# Tuning a minibinder for a bacterial DNA polymerase beta domain

The starting design is a helical minibinder of 68 residues, modelled against a bacterial DNA polymerase beta domain protein region.

Target sequence: MTPSIESDPILRAFLERIASVRPLIKRIVLFGSRARGTHRSDSDYDVLLVVSRKDDALLDVLYDAVMDVLLEHGRLVSLKVFPEREFSRLQSLRSPFMEHVNREGVLIG

Starting binder: QPRPLTRSEYAERLKGDPRFIRLFKRFRGDERIIDLMFKVIFELIDSEAVEDVDELVDYLEREFNRFA

A model of the two together, with the target as the first chain:
Amino acid sequence: MTPSIESDPILRAFLERIASVRPLIKRIVLFGSRARGTHRSDSDYDVLLVVSRKDDALLDVLYDAVMDVLLEHGRLVSLKVFPEREFSRLQSLRSPFMEHVNREGVLIG
Amino acid sequence: QPRPLTRSEYAERLKGDPRFIRLFKRFRGDERIIDLMFKVIFELIDSEAVEDVDELVDYLEREFNRFA
């Protein structure tokens, strides 16, 4: 993880607020313009989460964190949440989305 | 006359307002709508176009219940 991504206050705030469910999260990947370095200062943060199960309790914590970061920092962390089985299937099919994530994604947790 | 609430004070009160939480939860997977909703929130707060959280949430409900 690059120093600029590692020190990004928005990503740090988001990661802190999901700490309680971190054991249920297999991967956290930044992708999109912020991972490519082509973003504007007001660009969203595109974050992919690979999770054990996609249930309402987990989603509540994740989206409460999204809400909190929006309220505190004015920036949207845009989530793509996949159960591990679905993520593995998309990787094995080499979907266009997964090719972008694999090429440009930065593992941040 | 009481001073305007700060952005931080609005944030705390929104997080405790069940009407706002319900509205956010309804649209949380739609980044276009969430982005618009929060731009509106911050614009209303920063311009002091609303006086309190109740007025802010009333406006949000009227504006965003149309996105069914």

Three binder helices gather around a target helix bearing Y63, M67, L70 and L71. Around this greasy patch, binder K15 forms a salt bridge with target D68, binder K25 and R28 pair with target D60, and binder E31 hydrogen-bonds to S78 on a target strand. Every structure and binding effect here is computed rather than measured.

Each step makes one replacement in the current lead, the best design so far.

## Step 1: F38D

Binder F38, on helix 3, rests against target L70 and L71. With aspartate here, the interaction is predicted to be strongly disfavoured. No reliable pose emerges, plausibly because a small, charged group is a poor partner for leucines. F38 stays.

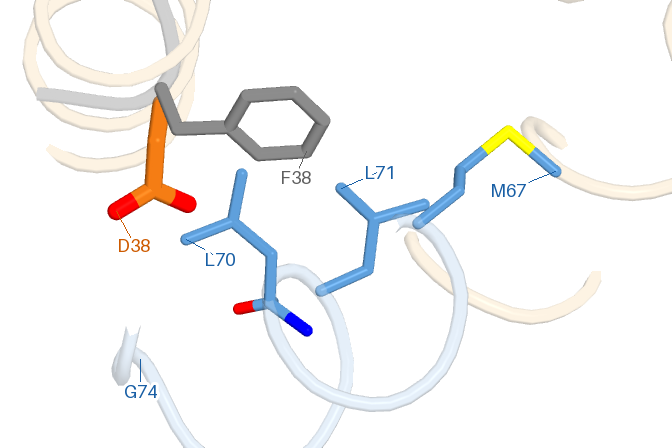
F38D near target M67, L70, L71 and G74, with the old side chain gray, the new one orange and target residues blue. These views use one predicted model apiece and draw its polar contacts as dashes; the text follows the consensus of the predictions, so the two can differ.

## Step 2: F42Y

One turn along, binder F42 touches target L71 and G74. Judged against the current lead, the tyrosine variant's modelled hold is far looser. Y42 keeps only G74, suggesting that the added hydroxyl fits this nonpolar spot badly. The replacement is dropped.

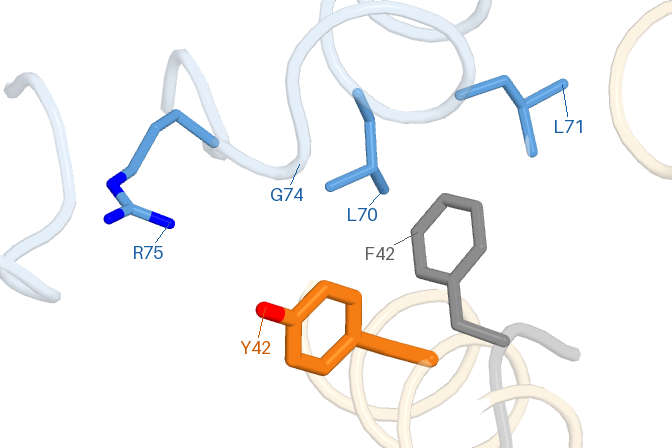
F42Y beside target L70, L71, G74 and R75.

## Step 3: A11L

Binder A11, on helix 1, sits against target L71. A bulkier leucine here greatly weakens predicted binding. L11 meets target L70 instead, the pose shifts, and binder F42 loses target G74. Alanine probably allows a closer approach, and it stays.

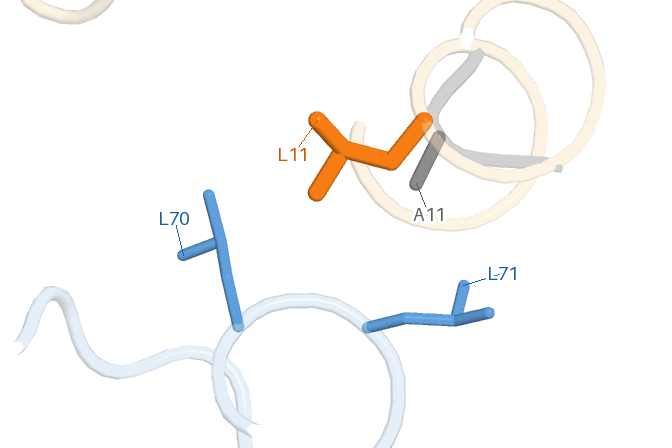
A11L near target L70 and L71, with the old binder overlaid on the new pose.

## Step 4: F42M

Binder F42, next to target L71 and G74, now becomes methionine. The calculations indicate that this is roughly neutral for complex formation. M42 touches target L70 and G74, so a long, nonpolar chain can apparently stand in for the ring. The current lead is unchanged.

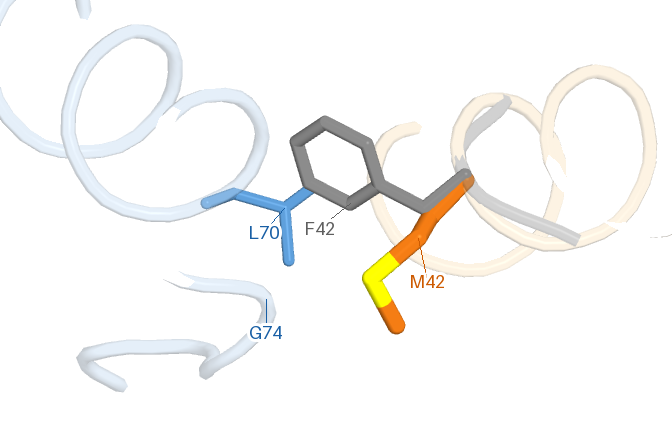
F42M near target L70 and G74, with the old binder overlaid on the new pose.

## Step 5: D35E

Binder D35, on helix 3, lies near the similarly negative target D44. Once glutamate takes its place, affinity is expected to be much lower. E35 reaches target L76 but remains near D44, while binder F20 loses target M67. The extra length may disturb the fit without relieving the repulsion. D35 stays.

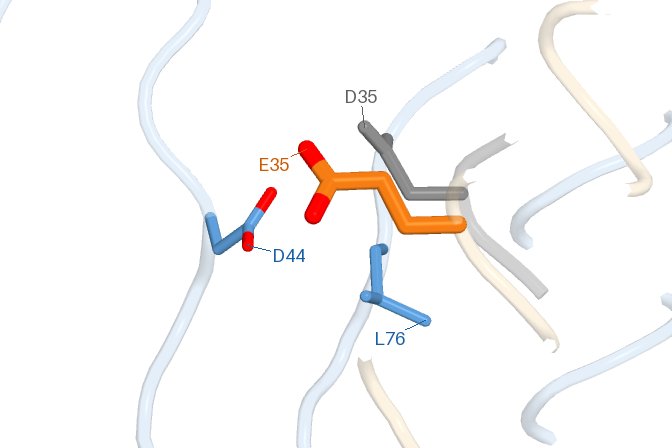
D35E beside target D44 and L76.

## Step 6: I45V

Binder I45, on helix 3, makes no consistent contact with the target. With valine here, the modelled interaction is favoured. V45 touches target L71, although binder R28 loses target Y63. The shorter branched chain may settle more easily against the leucine. This variant becomes the current lead.

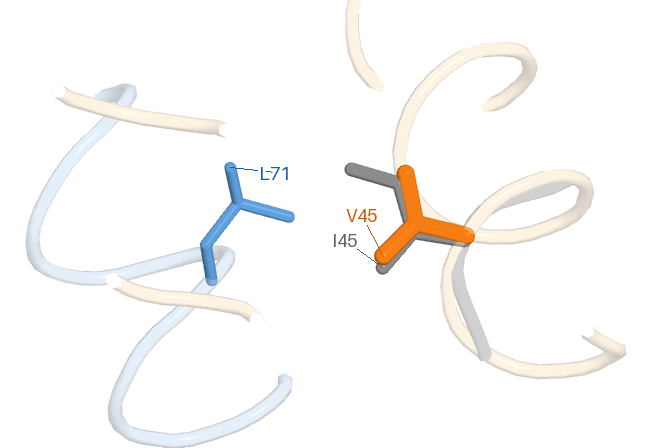
I45V near target L71, with the old binder overlaid on the new pose.

## Step 7: K39R

Binder K39, on helix 3, forms a salt bridge with target D44 and leans on L76. Compared with the current lead, the arginine variant's predicted grip is far looser. R39 finds no lasting partner, and binder F38 loses target L76. Keeping the charge seems insufficient in this setting, and lysine stays.

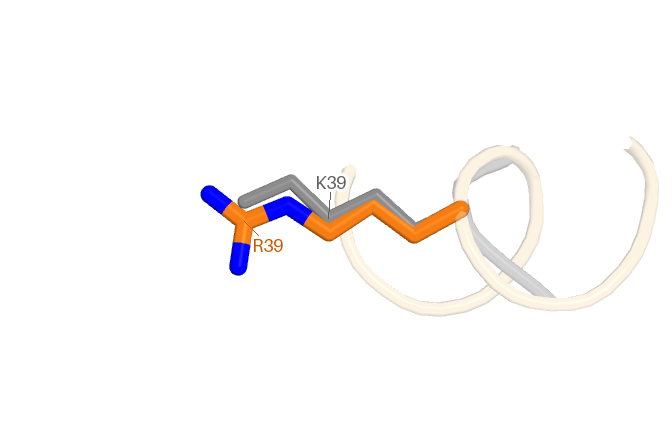
K39R, with the old binder overlaid on the new pose and no target residues drawn.

## Step 8: F24K

Binder F24, on helix 2, lies against target Y63. A positively charged lysine here leaves predicted binding about as it is. K24 forms a salt bridge with target D64, and binder E31 gains one with target K80, perhaps offsetting lost nonpolar contact. The replacement is not carried forward.

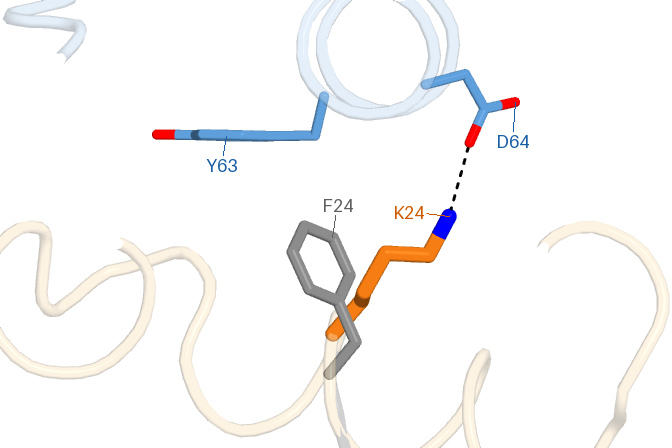
F24K beside target Y63 and D64.

## Step 9: F42T

In the current lead, binder F42 covers target L70 and G74. The calculations indicate that threonine strongly disfavours complex formation. T42 only grazes L70, while binder F38 loses target Y63 and binder V45 loses target L71. Threonine is probably too short and polar to do what methionine can. F42 stays.

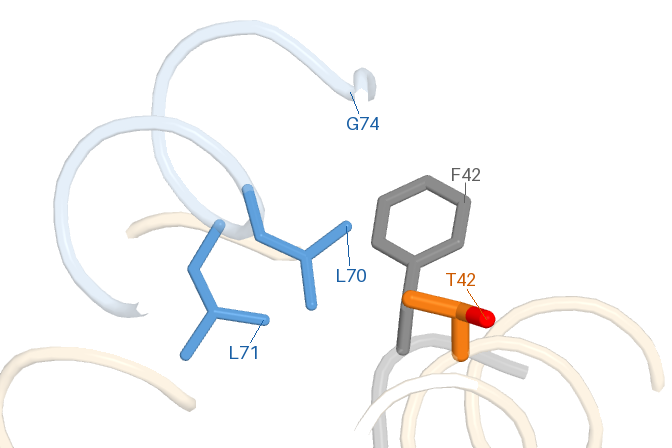
F42T beside target L70, L71 and G74.

## Step 10: E31D

Binder E31, on helix 3, now lies along target K80 and hydrogen-bonds to the backbone of V81. Once it is shortened to aspartate, computed affinity is much lower. D31 instead touches target L76 and hydrogen-bonds to S78, and the pose shifts. Glutamate's reach seems to matter, and it is retained.

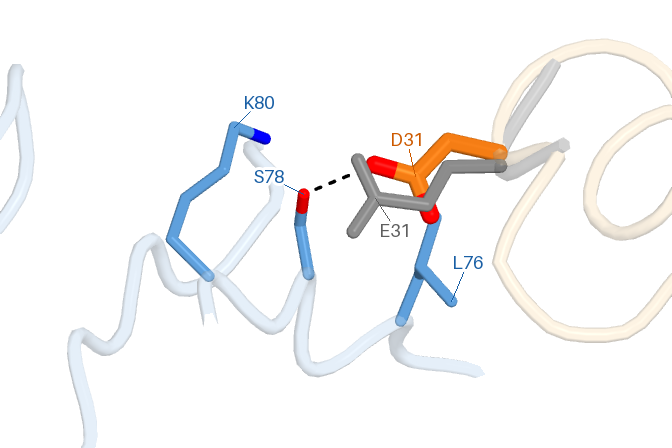
E31D near target L76, S78 and K80, with the old binder overlaid on the new pose.

## Step 11: F20L

Binder F20, on helix 2, contacts target M67. With leucine here, the interaction is predicted to be favoured. L20 only brushes M67, but binder I41 now reaches that methionine and binder K15 settles against target D68, while binder F24 loses target Y63. Removing the ring may let other residues close in. This becomes the current lead, with V45 retained.

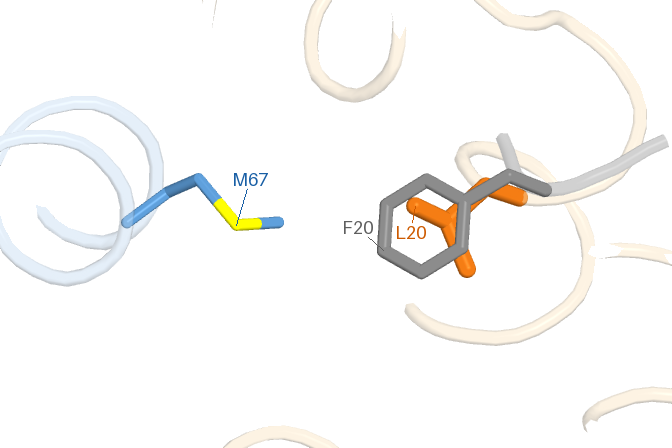
F20L beside target M67.

## Step 12: K39R

Arginine is tried again with L20 present, where binder K39 still pairs with target D44 and touches L76. Against the current lead, the modelled hold is neither appreciably firmer nor looser. This time R39 keeps both contacts, suggesting that its effect depends on the surrounding design. Lysine stays.

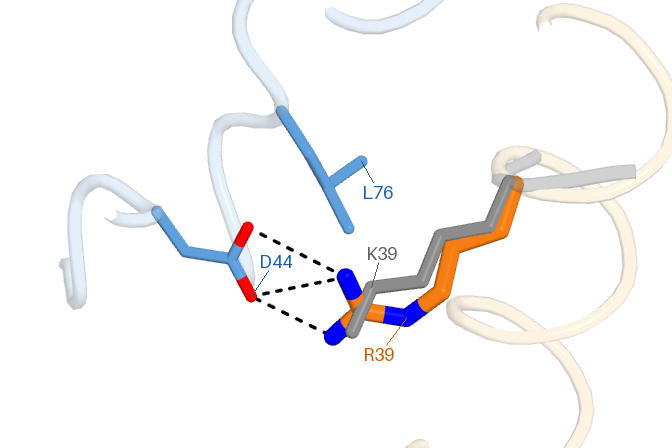
K39R beside target D44 and L76.

## Step 13: I34M

Binder I34, on helix 3, rests on target Y63. A more flexible methionine leaves computed binding essentially unchanged. M34 still meets Y63, whose ring presumably accepts either nonpolar partner. The current lead keeps I34.

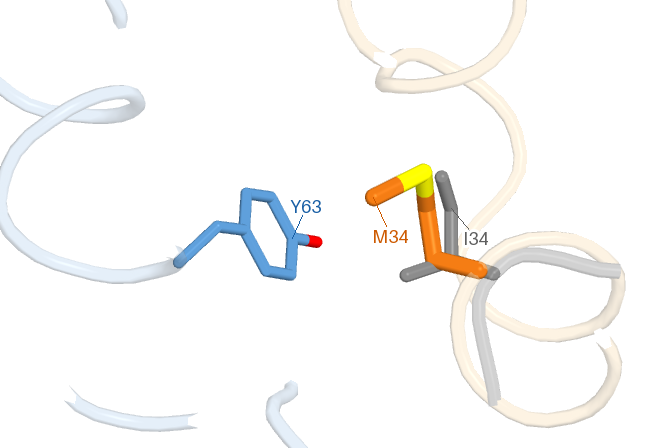
I34M beside target Y63.

## Step 14: F38V

Binder F38 now nestles among target Y63, V66, M67, L70 and L76. The calculations indicate that valine strongly disfavours complex formation. As with aspartate, the binder cannot be placed reliably. Being nonpolar is apparently not enough without the ring's size and shape. F38 stays.

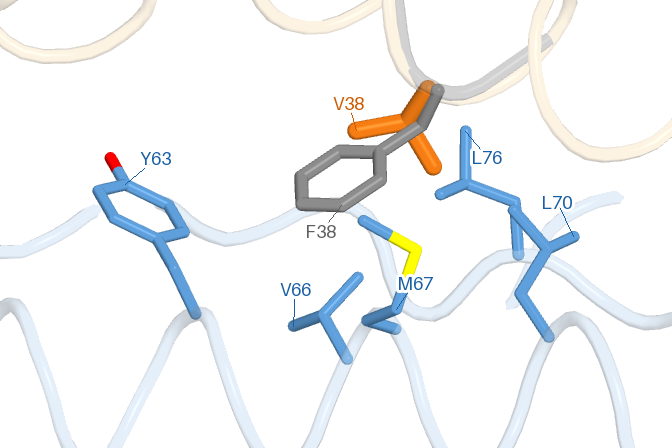
F38V among target Y63, V66, M67, L70 and L76, with the variant overlaid on the earlier design's pose.

## Step 15: K15Q

Binder K15, on helix 1, runs along target D64 and M67 and forms a salt bridge with D68, though it also lies near the target's positive R17. Once glutamine is in place, expected affinity is lower. Q15 keeps only D64. Losing the bridge and packing probably outweighs any relief from repulsion, and lysine stays.

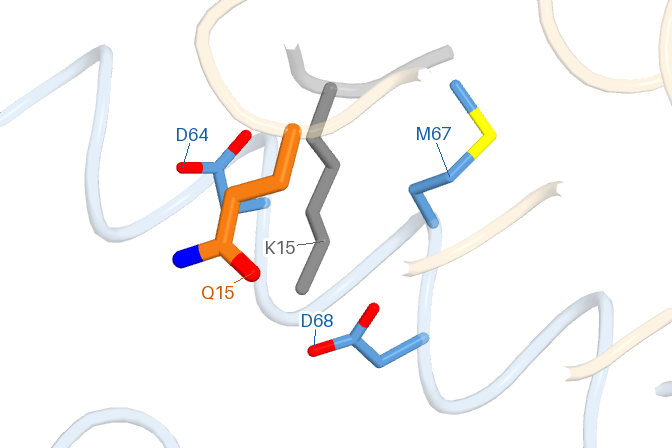
K15Q beside target D64, M67 and D68.

## Step 16: D35N

Binder D35 now touches target L76 and hydrogen-bonds to S78. With neutral asparagine here, the modelled interaction is disfavoured. N35 keeps the same partners, and binder E31 even gains a salt bridge with target K54, so the contacts do not explain the decline. D35 stays.

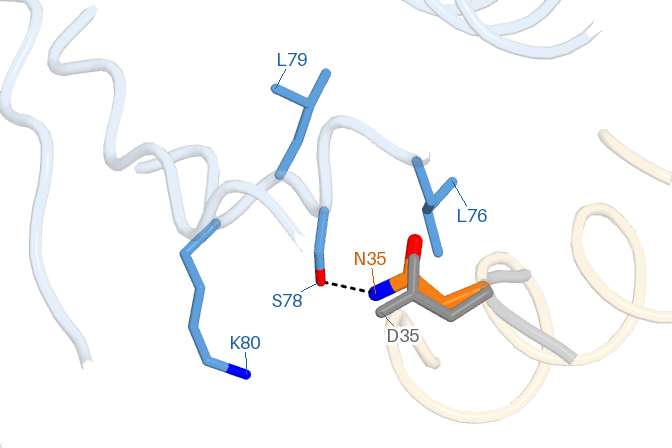
D35N beside target L76, S78, L79 and K80.

## Step 17: I34V

Binder I34, against target Y63, is trimmed to valine. Judged against the current lead, the predicted hold is about the same. V34 still reaches Y63, so the extra carbon seems dispensable. The replacement is not adopted.

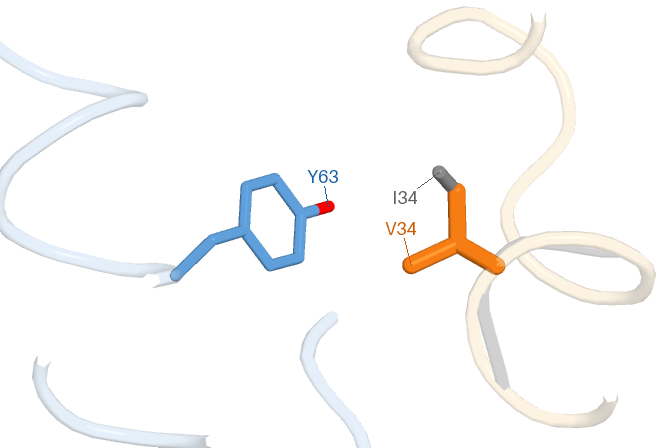
I34V beside target Y63.

## Step 18: L14M

Binder L14, on helix 1, touches target M67. An unbranched methionine here weakens predicted binding. M14 keeps that contact, but binder A11 loses target L71, and binder K15 loses its packing against target M67 and D68. Leucine's shape may help seat the helix, and it stays.

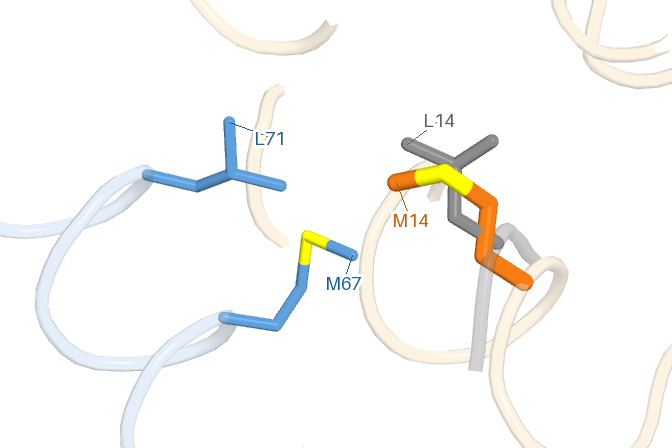
L14M beside target M67 and L71.

## What this target wants from a binder

The best design combines I45V and F20L. It has a confidently modelled interface and is predicted to bind far better than the start.

Final binder: QPRPLTRSEYAERLKGDPRLIRLFKRFRGDERIIDLMFKVIFELVDSEAVEDVDELVDYLEREFNRFA

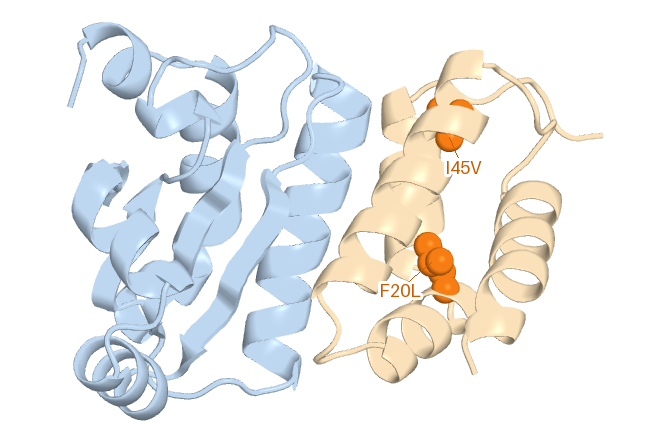
The final complex, with the target pale blue, the binder pale orange and the F20L and I45V side chains as orange spheres.

The predictions favour nonpolar cover over the target helix from Y63 to L71. At its centre, binder position 38 prefers phenylalanine to a small or charged residue. Position 42 wants a large nonpolar side chain, accepting phenylalanine or methionine but not tyrosine or threonine. Position 34 is more forgiving, taking isoleucine, methionine or valine, and position 24 can trade its ring for a lysine salt bridge.

Around that centre, the models favour modest bulk in the binder: alanine at 11 and valine at 45 beside target L71, and leucine at 14 and 20 near target M67.

At the polar rim, they favour binder K15 paired with target D68, binder K39 with target D44, binder E31 reaching the target V81 backbone, and binder D35 beside target S78. Binder R28 also bridges to target D56 and D60, though no step tests it. The predictions argue against neutralising 15 or 35, shortening 31 or lengthening 35, and arginine at 39 is at best neutral. Even conservative replacements need checking in the design that will carry them.